Client: The target is the minor tail protein: MAYQKSYRTVVPLEPGTDRDVALWLVRESFERKAEGDALVLVEFAHRDVDAADLPPKAEKQLGRPLTDFEFVEYTGVGRRAEAV

The starting nanobody, numbered sequentially along the chain, is: EVQLVESGGGLVQPGGSLTLSCAASGFTLSDYDMAWYRQAPGKKRELVAGISIFGSTYYMDSVKGRFTISRDNAKNSVYLQMNSLRAEDTAVYYCARISKNPRTPLLTLHWGQGTLVTVSS

Consultant: Every structure and outcome here is a computed prediction, and nothing has been measured.

Client: Claim: the nanobody variant with p.Ser56Asn, p.Leu106Tyr and p.Leu107Phe binds better than the starting design. Agree or disagree?

Consultant: Disagree; it is predicted to bind far worse. Originally, Ser56 in CDR2 hydrogen-bonds to target Glu28. In CDR3, Leu106 rests against target Pro12 and Phe69, and Leu107 against target Ala22. The variant cannot be placed reliably on the target, so no single substitution can be blamed. The starting design remains the template, meaning the best design so far.

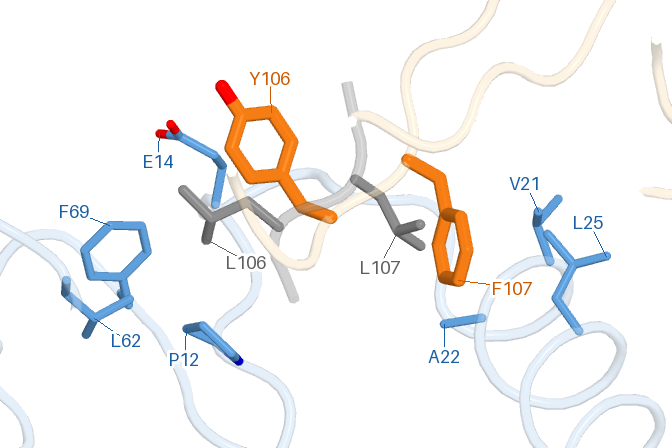
Binder p.Leu106Tyr and p.Leu107Phe, old side chains gray and new ones orange, with target Pro12, Ala22 and Phe69 in blue. Here and below, any dashes link polar atoms that lie close in one sampled model; the text follows the consensus of the predictions, so the two can differ.

Client: Up, down or flat: how do p.Asp33Thr and p.Tyr58Val affect binding?

Consultant: Down, in the prediction. Asp33 in CDR1 touches target Leu25, and Tyr58 in CDR2 lies against target Trp24, both on a helix. Valine may be too short to replace the aromatic ring, but the variant's placement is uncertain.

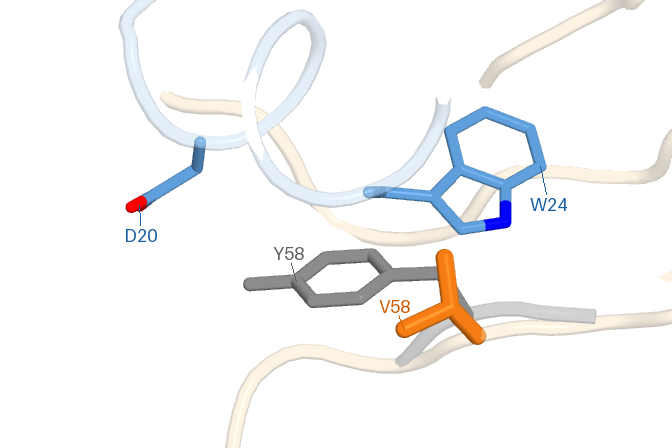
Binder p.Tyr58Val, overlaid on the template's pose, with target Asp20 and Trp24.

Client: True or false: p.Ile51Pro, p.Ile98Leu, p.Pro105Ser and p.Leu106Val together would outperform the template.

Consultant: False; predicted binding falls sharply, and no dependable arrangement emerges. In the template, Ile51 grazes target Trp24, Ile98 meets target Val21 and Leu25, and Pro105 and Leu106 cover target Val11, Pro12 and Phe69. The variant may lose nonpolar surface in CDR3, and proline could distort the CDR2 backbone.

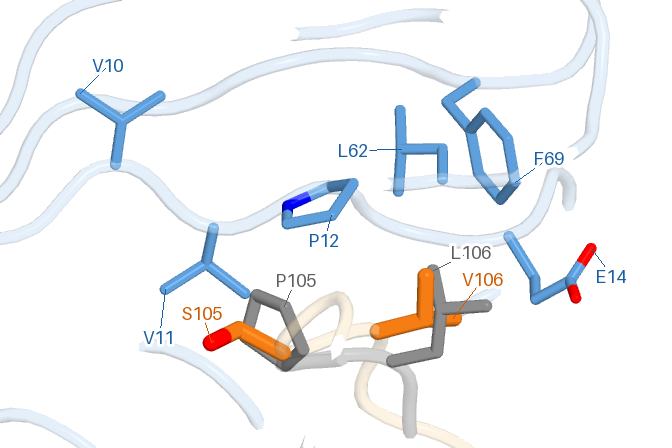
Binder p.Leu106Val and p.Pro105Ser with target Val11, Pro12 and Phe69.

Client: Tell me whether p.Gly50Ala with p.Ile51Ala leaves binding better or worse.

Consultant: Worse, as modelled, so the template stays. Both CDR2 residues only brush target Trp24, and the variant has no trustworthy placement. Such light contacts do not explain the loss.

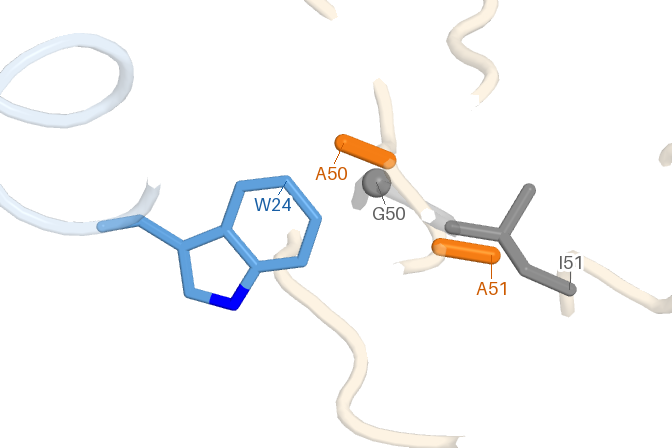
Binder p.Gly50Ala and p.Ile51Ala with target Trp24.

Client: Do p.Pro105Lys and p.Leu107Phe sacrifice binding strength?

Consultant: No, predicted strength improves greatly, and this becomes the template. Where Leu107 reaches only target Ala22, Phe107 spans target Val11, Ala22 and Leu25, plausibly filling a nonpolar patch between strand and helix. Lys105 trades proline's packing for a hydrogen bond to target Thr9, and binder Arg103 gains one to the backbone of target Gln61. Neither substitution can take sole credit.

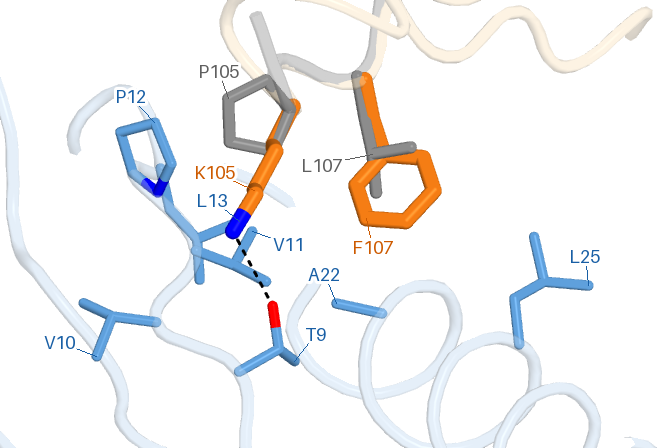
Binder p.Leu107Phe and p.Pro105Lys with target Thr9, Val11, Ala22 and Leu25.

Client: Claim: p.Tyr58Trp, p.Ile98Trp and p.Phe107Leu make a better binder than this template. Agree or disagree?

Consultant: Disagree; computed binding is far worse, with no convincing bound position. The variant removes the ring at 107 and puts bulky tryptophans where Tyr58 meets target Trp24 and Ile98 meets target Val21 and Leu25. Lost packing and crowding are both plausible causes.

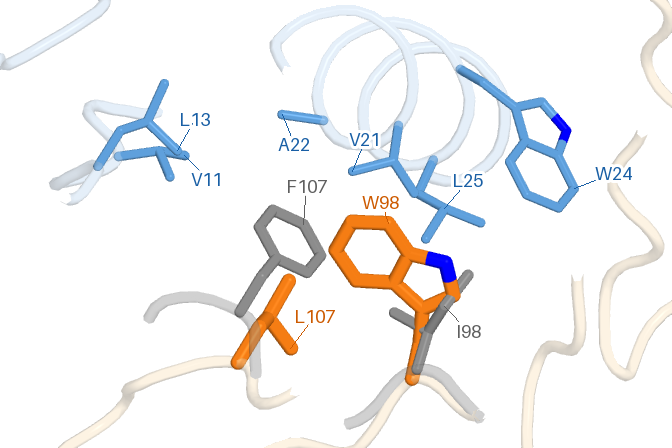
Binder p.Phe107Leu and p.Ile98Trp, overlaid on the template's pose, with target Val11, Val21, Ala22 and Leu25.

Client: Up, down or flat for p.Asn101Gly, p.Pro102Ala, p.Lys105Asn and p.Leu106Tyr?

Consultant: Down, by prediction, despite added contacts. Asn105 keeps the bond to target Thr9, adds one to the target Val10 backbone and touches target Val11. Tyr106 hydrogen-bonds to target Glu14 and Arg64, while binder Arg103 loses its bond. Binder positions 101 and 102 make no steady contact before or after, but introducing glycine and removing proline may loosen CDR3.

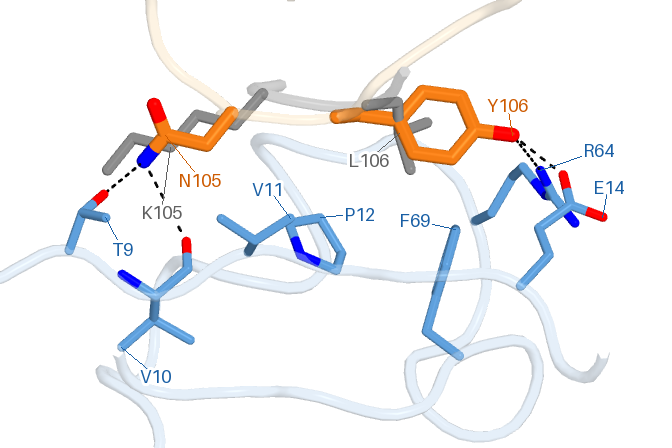
Binder p.Leu106Tyr and p.Lys105Asn with target Thr9, Val10, Glu14 and Arg64.

Client: True or false: p.Thr104Lys with p.Leu106Ile would outperform the template.

Consultant: False; it is expected to underperform. Lys104 keeps threonine's contact with target Leu62 and bonds to that residue's backbone. Ile106 gains target Glu14 and Leu62 but leaves target Pro12, and binder Arg103 loses its bond to target Gln61. Those losses may outweigh the gains.

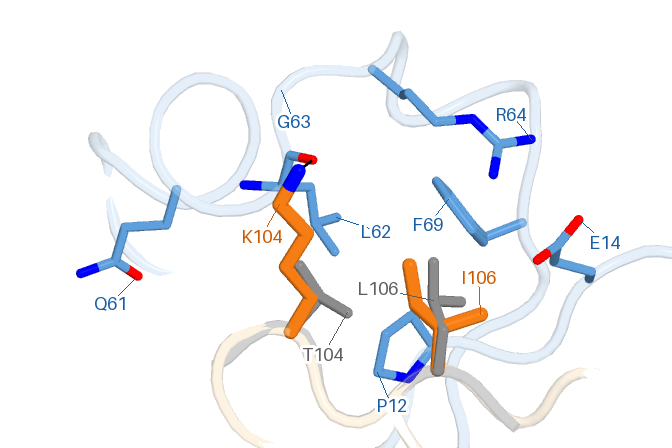
Binder p.Leu106Ile and p.Thr104Lys with target Pro12, Gln61, Leu62 and Phe69.

Client: Do p.Lys100Arg, p.Arg103Val and p.Leu106Tyr leave binding better or worse?

Consultant: Better, in the prediction, and all three carry forward. Tyr106 retains leucine's contacts with target Pro12 and Phe69 and adds packing and a hydrogen bond with target Glu14. A ring with a polar tip seems suited to this mixed surface, though its effect is not isolated. Arg100 and Val103 only skim the target, with valine giving up arginine's bond. Binder Thr104 gains target Gln61, Lys105 shifts from target Thr9 to Val11, and framework Tyr37 leaves target Asp18.

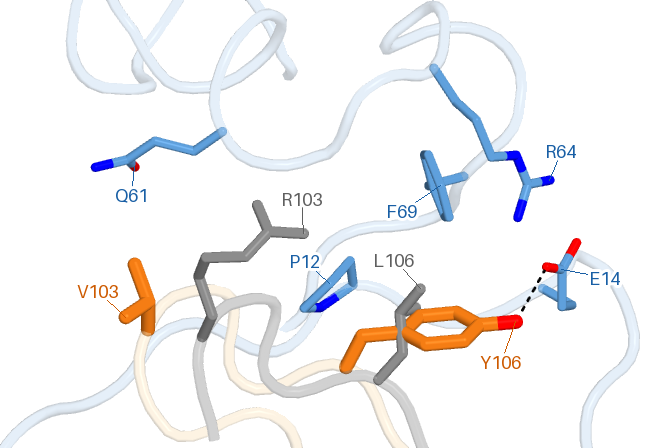
Binder p.Leu106Tyr and p.Arg103Val with target Pro12, Glu14, Gln61 and Phe69.

Client: Do p.Asp33Ser and p.Thr104Ile sacrifice binding strength?

Consultant: Yes, much predicted strength is lost. Ser33 still touches target Leu25, but where Thr104 sits against target Gln61 and Leu62, Ile104 only grazes target Pro12 and Leu62. Binder Lys105 and Tyr106 also lose packing with target Val11 and Glu14 respectively, suggesting that CDR3 sits less snugly.

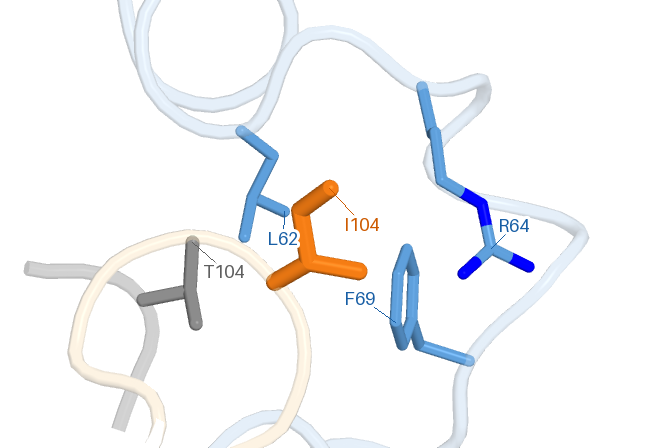
Binder p.Thr104Ile, with the template overlaid on the variant's pose, beside target Leu62, Arg64 and Phe69.

Client: Claim: p.Ser30Ala, p.Asn101Asp, p.Lys105Asn and p.Leu109Phe improve on the template. Agree or disagree?

Consultant: Agree; modelled binding is better, and all four enter the template. Asn105 keeps lysine's contact with target Val11, and its short amide side chain suits a new hydrogen bond to the target Val10 backbone. Phe109 reaches target Val21, whereas leucine has no steady contact, and binder Tyr58 gains packing against target Asp20. Positions 30 and 101 still lack steady contacts, so 105 and 109 are the likelier contributors.

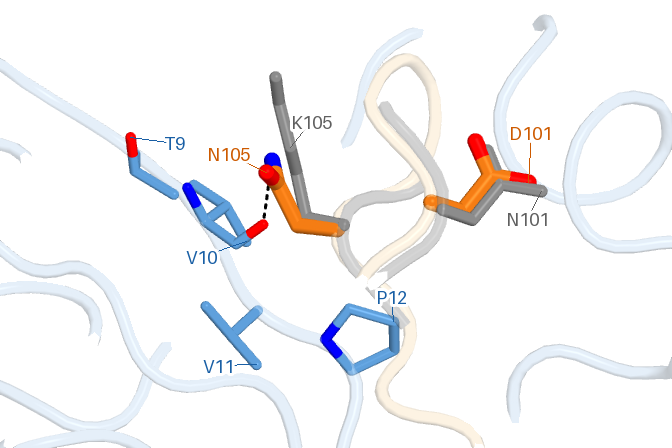
Binder p.Lys105Asn and p.Asn101Asp with target Thr9, Val10 and Val11.

Client: Up, down or flat for p.Phe54Tyr with p.Ser56Asp?

Consultant: Flat, as computed, so the template is unchanged. Either ring at 54 lies against target Arg32. Asp56 forms a salt bridge with that arginine but gives up serine's hydrogen bond to target Glu28, whose negative charge now sits near binder Asp56 and Asp33. Gain and cost may cancel.

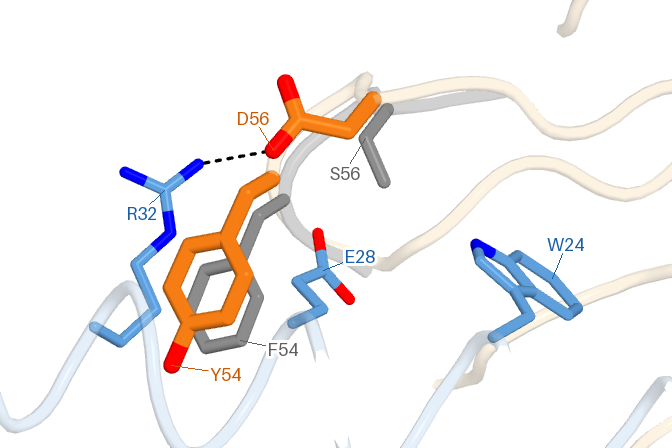
Binder p.Ser56Asp and p.Phe54Tyr with target Glu28 and Arg32.

Client: True or false: p.Asp33Thr with p.Ile98Asn would outperform the template.

Consultant: False; predicted binding is weaker. Thr33 keeps target Leu25, and it joins binder Ser52 and Ser56 in making new contacts with target Trp24. However, Asn98 hardly reaches target Leu25, against which isoleucine packs. A polar amide is probably a poor partner for that leucine.

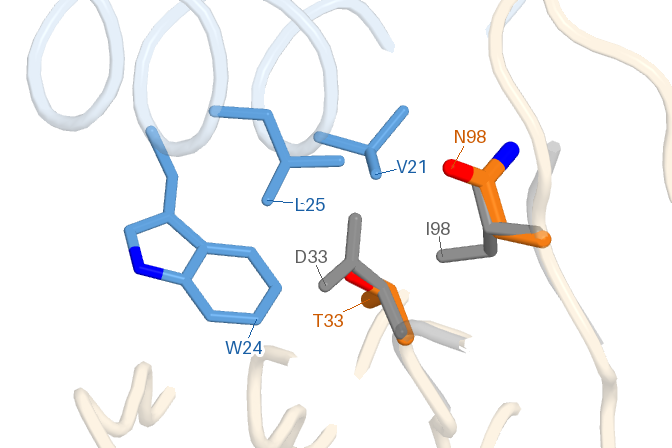
Binder p.Asp33Thr and p.Ile98Asn with target Val21, Trp24 and Leu25.

Client: Tell me whether p.Asn105Pro with p.Tyr106Leu leaves binding better or worse.

Consultant: Far worse, by prediction. Both restored starting residues touch target Pro12, but the hydrogen bonds to target Val10 and Glu14 disappear. Elsewhere, packing is gained with target Asp18 and Leu13, while binder Tyr58 and Thr104 lose packing with target Asp20 and Gln61 respectively. Nonpolar contact alone seems a poor replacement at this pair of positions.

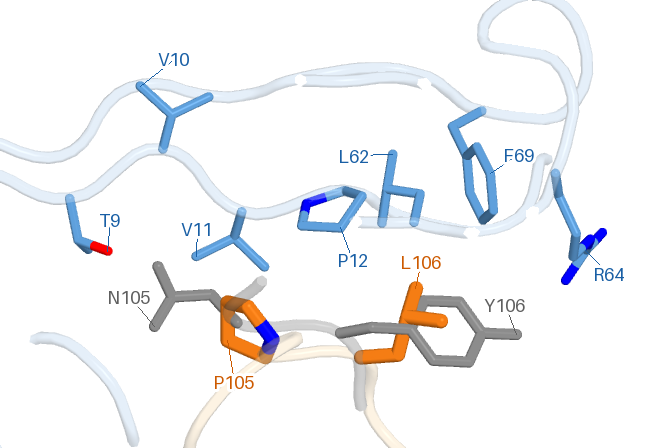
Binder p.Tyr106Leu and p.Asn105Pro with target Val10, Val11, Pro12 and Phe69.

Client: Do p.Tyr58Ser, p.Asn105Ile and p.Phe107Met sacrifice binding strength?

Consultant: Yes, expected strength drops steeply. The variant removes the Tyr58 ring from target Asp20 and Trp24, the Phe107 ring from its nonpolar patch, and the asparagine that bonds to target Val10. Any of these could matter, and the new contacts are too uncertain to read.

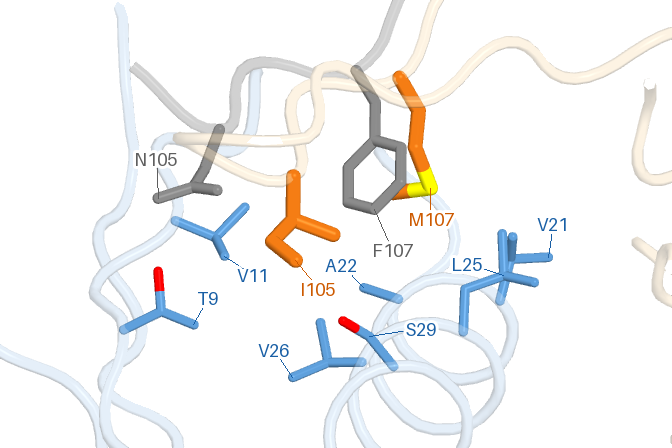
Binder p.Asn105Ile and p.Phe107Met with target Val11, Ala22 and Leu25.

Client: Claim: p.Thr104Trp with p.Tyr106Ile binds better than the template. Agree or disagree?

Consultant: Disagree; it is modelled as far worse. Trp104 adds target Pro12 and Ala58 to threonine's contacts, but Ile106 loses target Glu14. Binder Asn105 also loses its bond to target Val10, and Phe109 leaves target Val21. The larger side chain may displace the loop, although the missing tyrosine could matter as much.

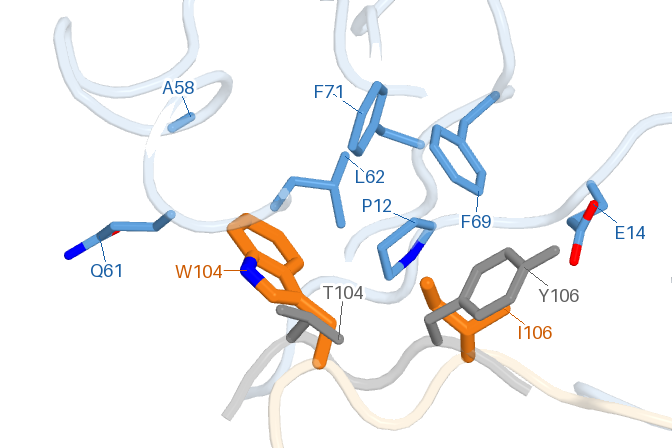
Binder p.Thr104Trp and p.Tyr106Ile with target Pro12, Glu14, Ala58 and Leu62.

Client: Which design is best overall?

Consultant: The template carrying p.Ser30Ala, p.Lys100Arg, p.Asn101Asp, p.Arg103Val, p.Pro105Asn, p.Leu106Tyr, p.Leu107Phe and p.Leu109Phe. It is predicted to bind far better than the start, with a confidently modelled interface. Its sequence is: EVQLVESGGGLVQPGGSLTLSCAASGFTLADYDMAWYRQAPGKKRELVAGISIFGSTYYMDSVKGRFTISRDNAKNSVYLQMNSLRAEDTAVYYCARISRDPVTNYFTFHWGQGTLVTVSS

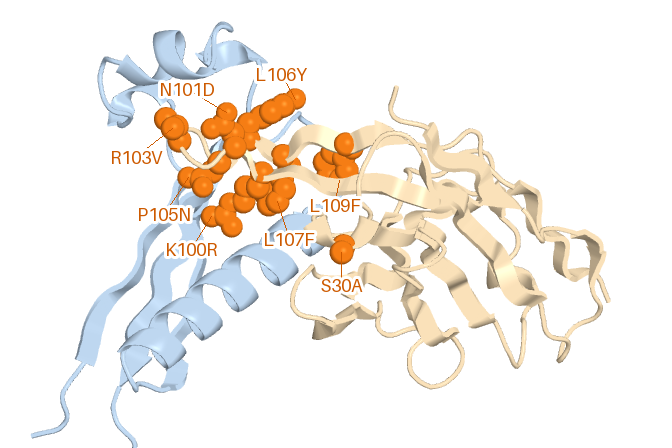
The whole final complex, target pale blue and binder pale orange, with side chains that differ from the start as orange spheres.

Client: What does this target want from a binder?

Consultant: The predictions favor a CDR3 that combines aromatic packing with well-placed hydrogen bonds. Binder Ile98, Phe107 and Phe109 cover the nonpolar surface of target Val11, Val21, Ala22 and Leu25. Beside them, Asn105 bonds to the target Val10 backbone, Tyr106 bonds to target Glu14 while covering target Pro12 and Phe69, and a small Thr104 fits against target Gln61 and Leu62.

Outside CDR3, they favor keeping aromatic Tyr58 on target Asp20 and Trp24, a ring at 54 on target Arg32, and small hydroxyl side chains at 52 and 56 for target Glu28. Framework Leu47, never varied, contacts target Asp18, Asp20 and Val21.

They disfavor variants that enlarge 104, replace Ile98 or Tyr58, remove the ring at 106 or 107, or alter 50 and 51, and an added acid near target Glu28 brings no net gain. Because the substitutions all come in groups, these preferences are inferences. Even Asn105, Tyr106 and Phe107 appear in variants predicted to bind worse, so each new contact has to be weighed against what happens to the rest of the binder.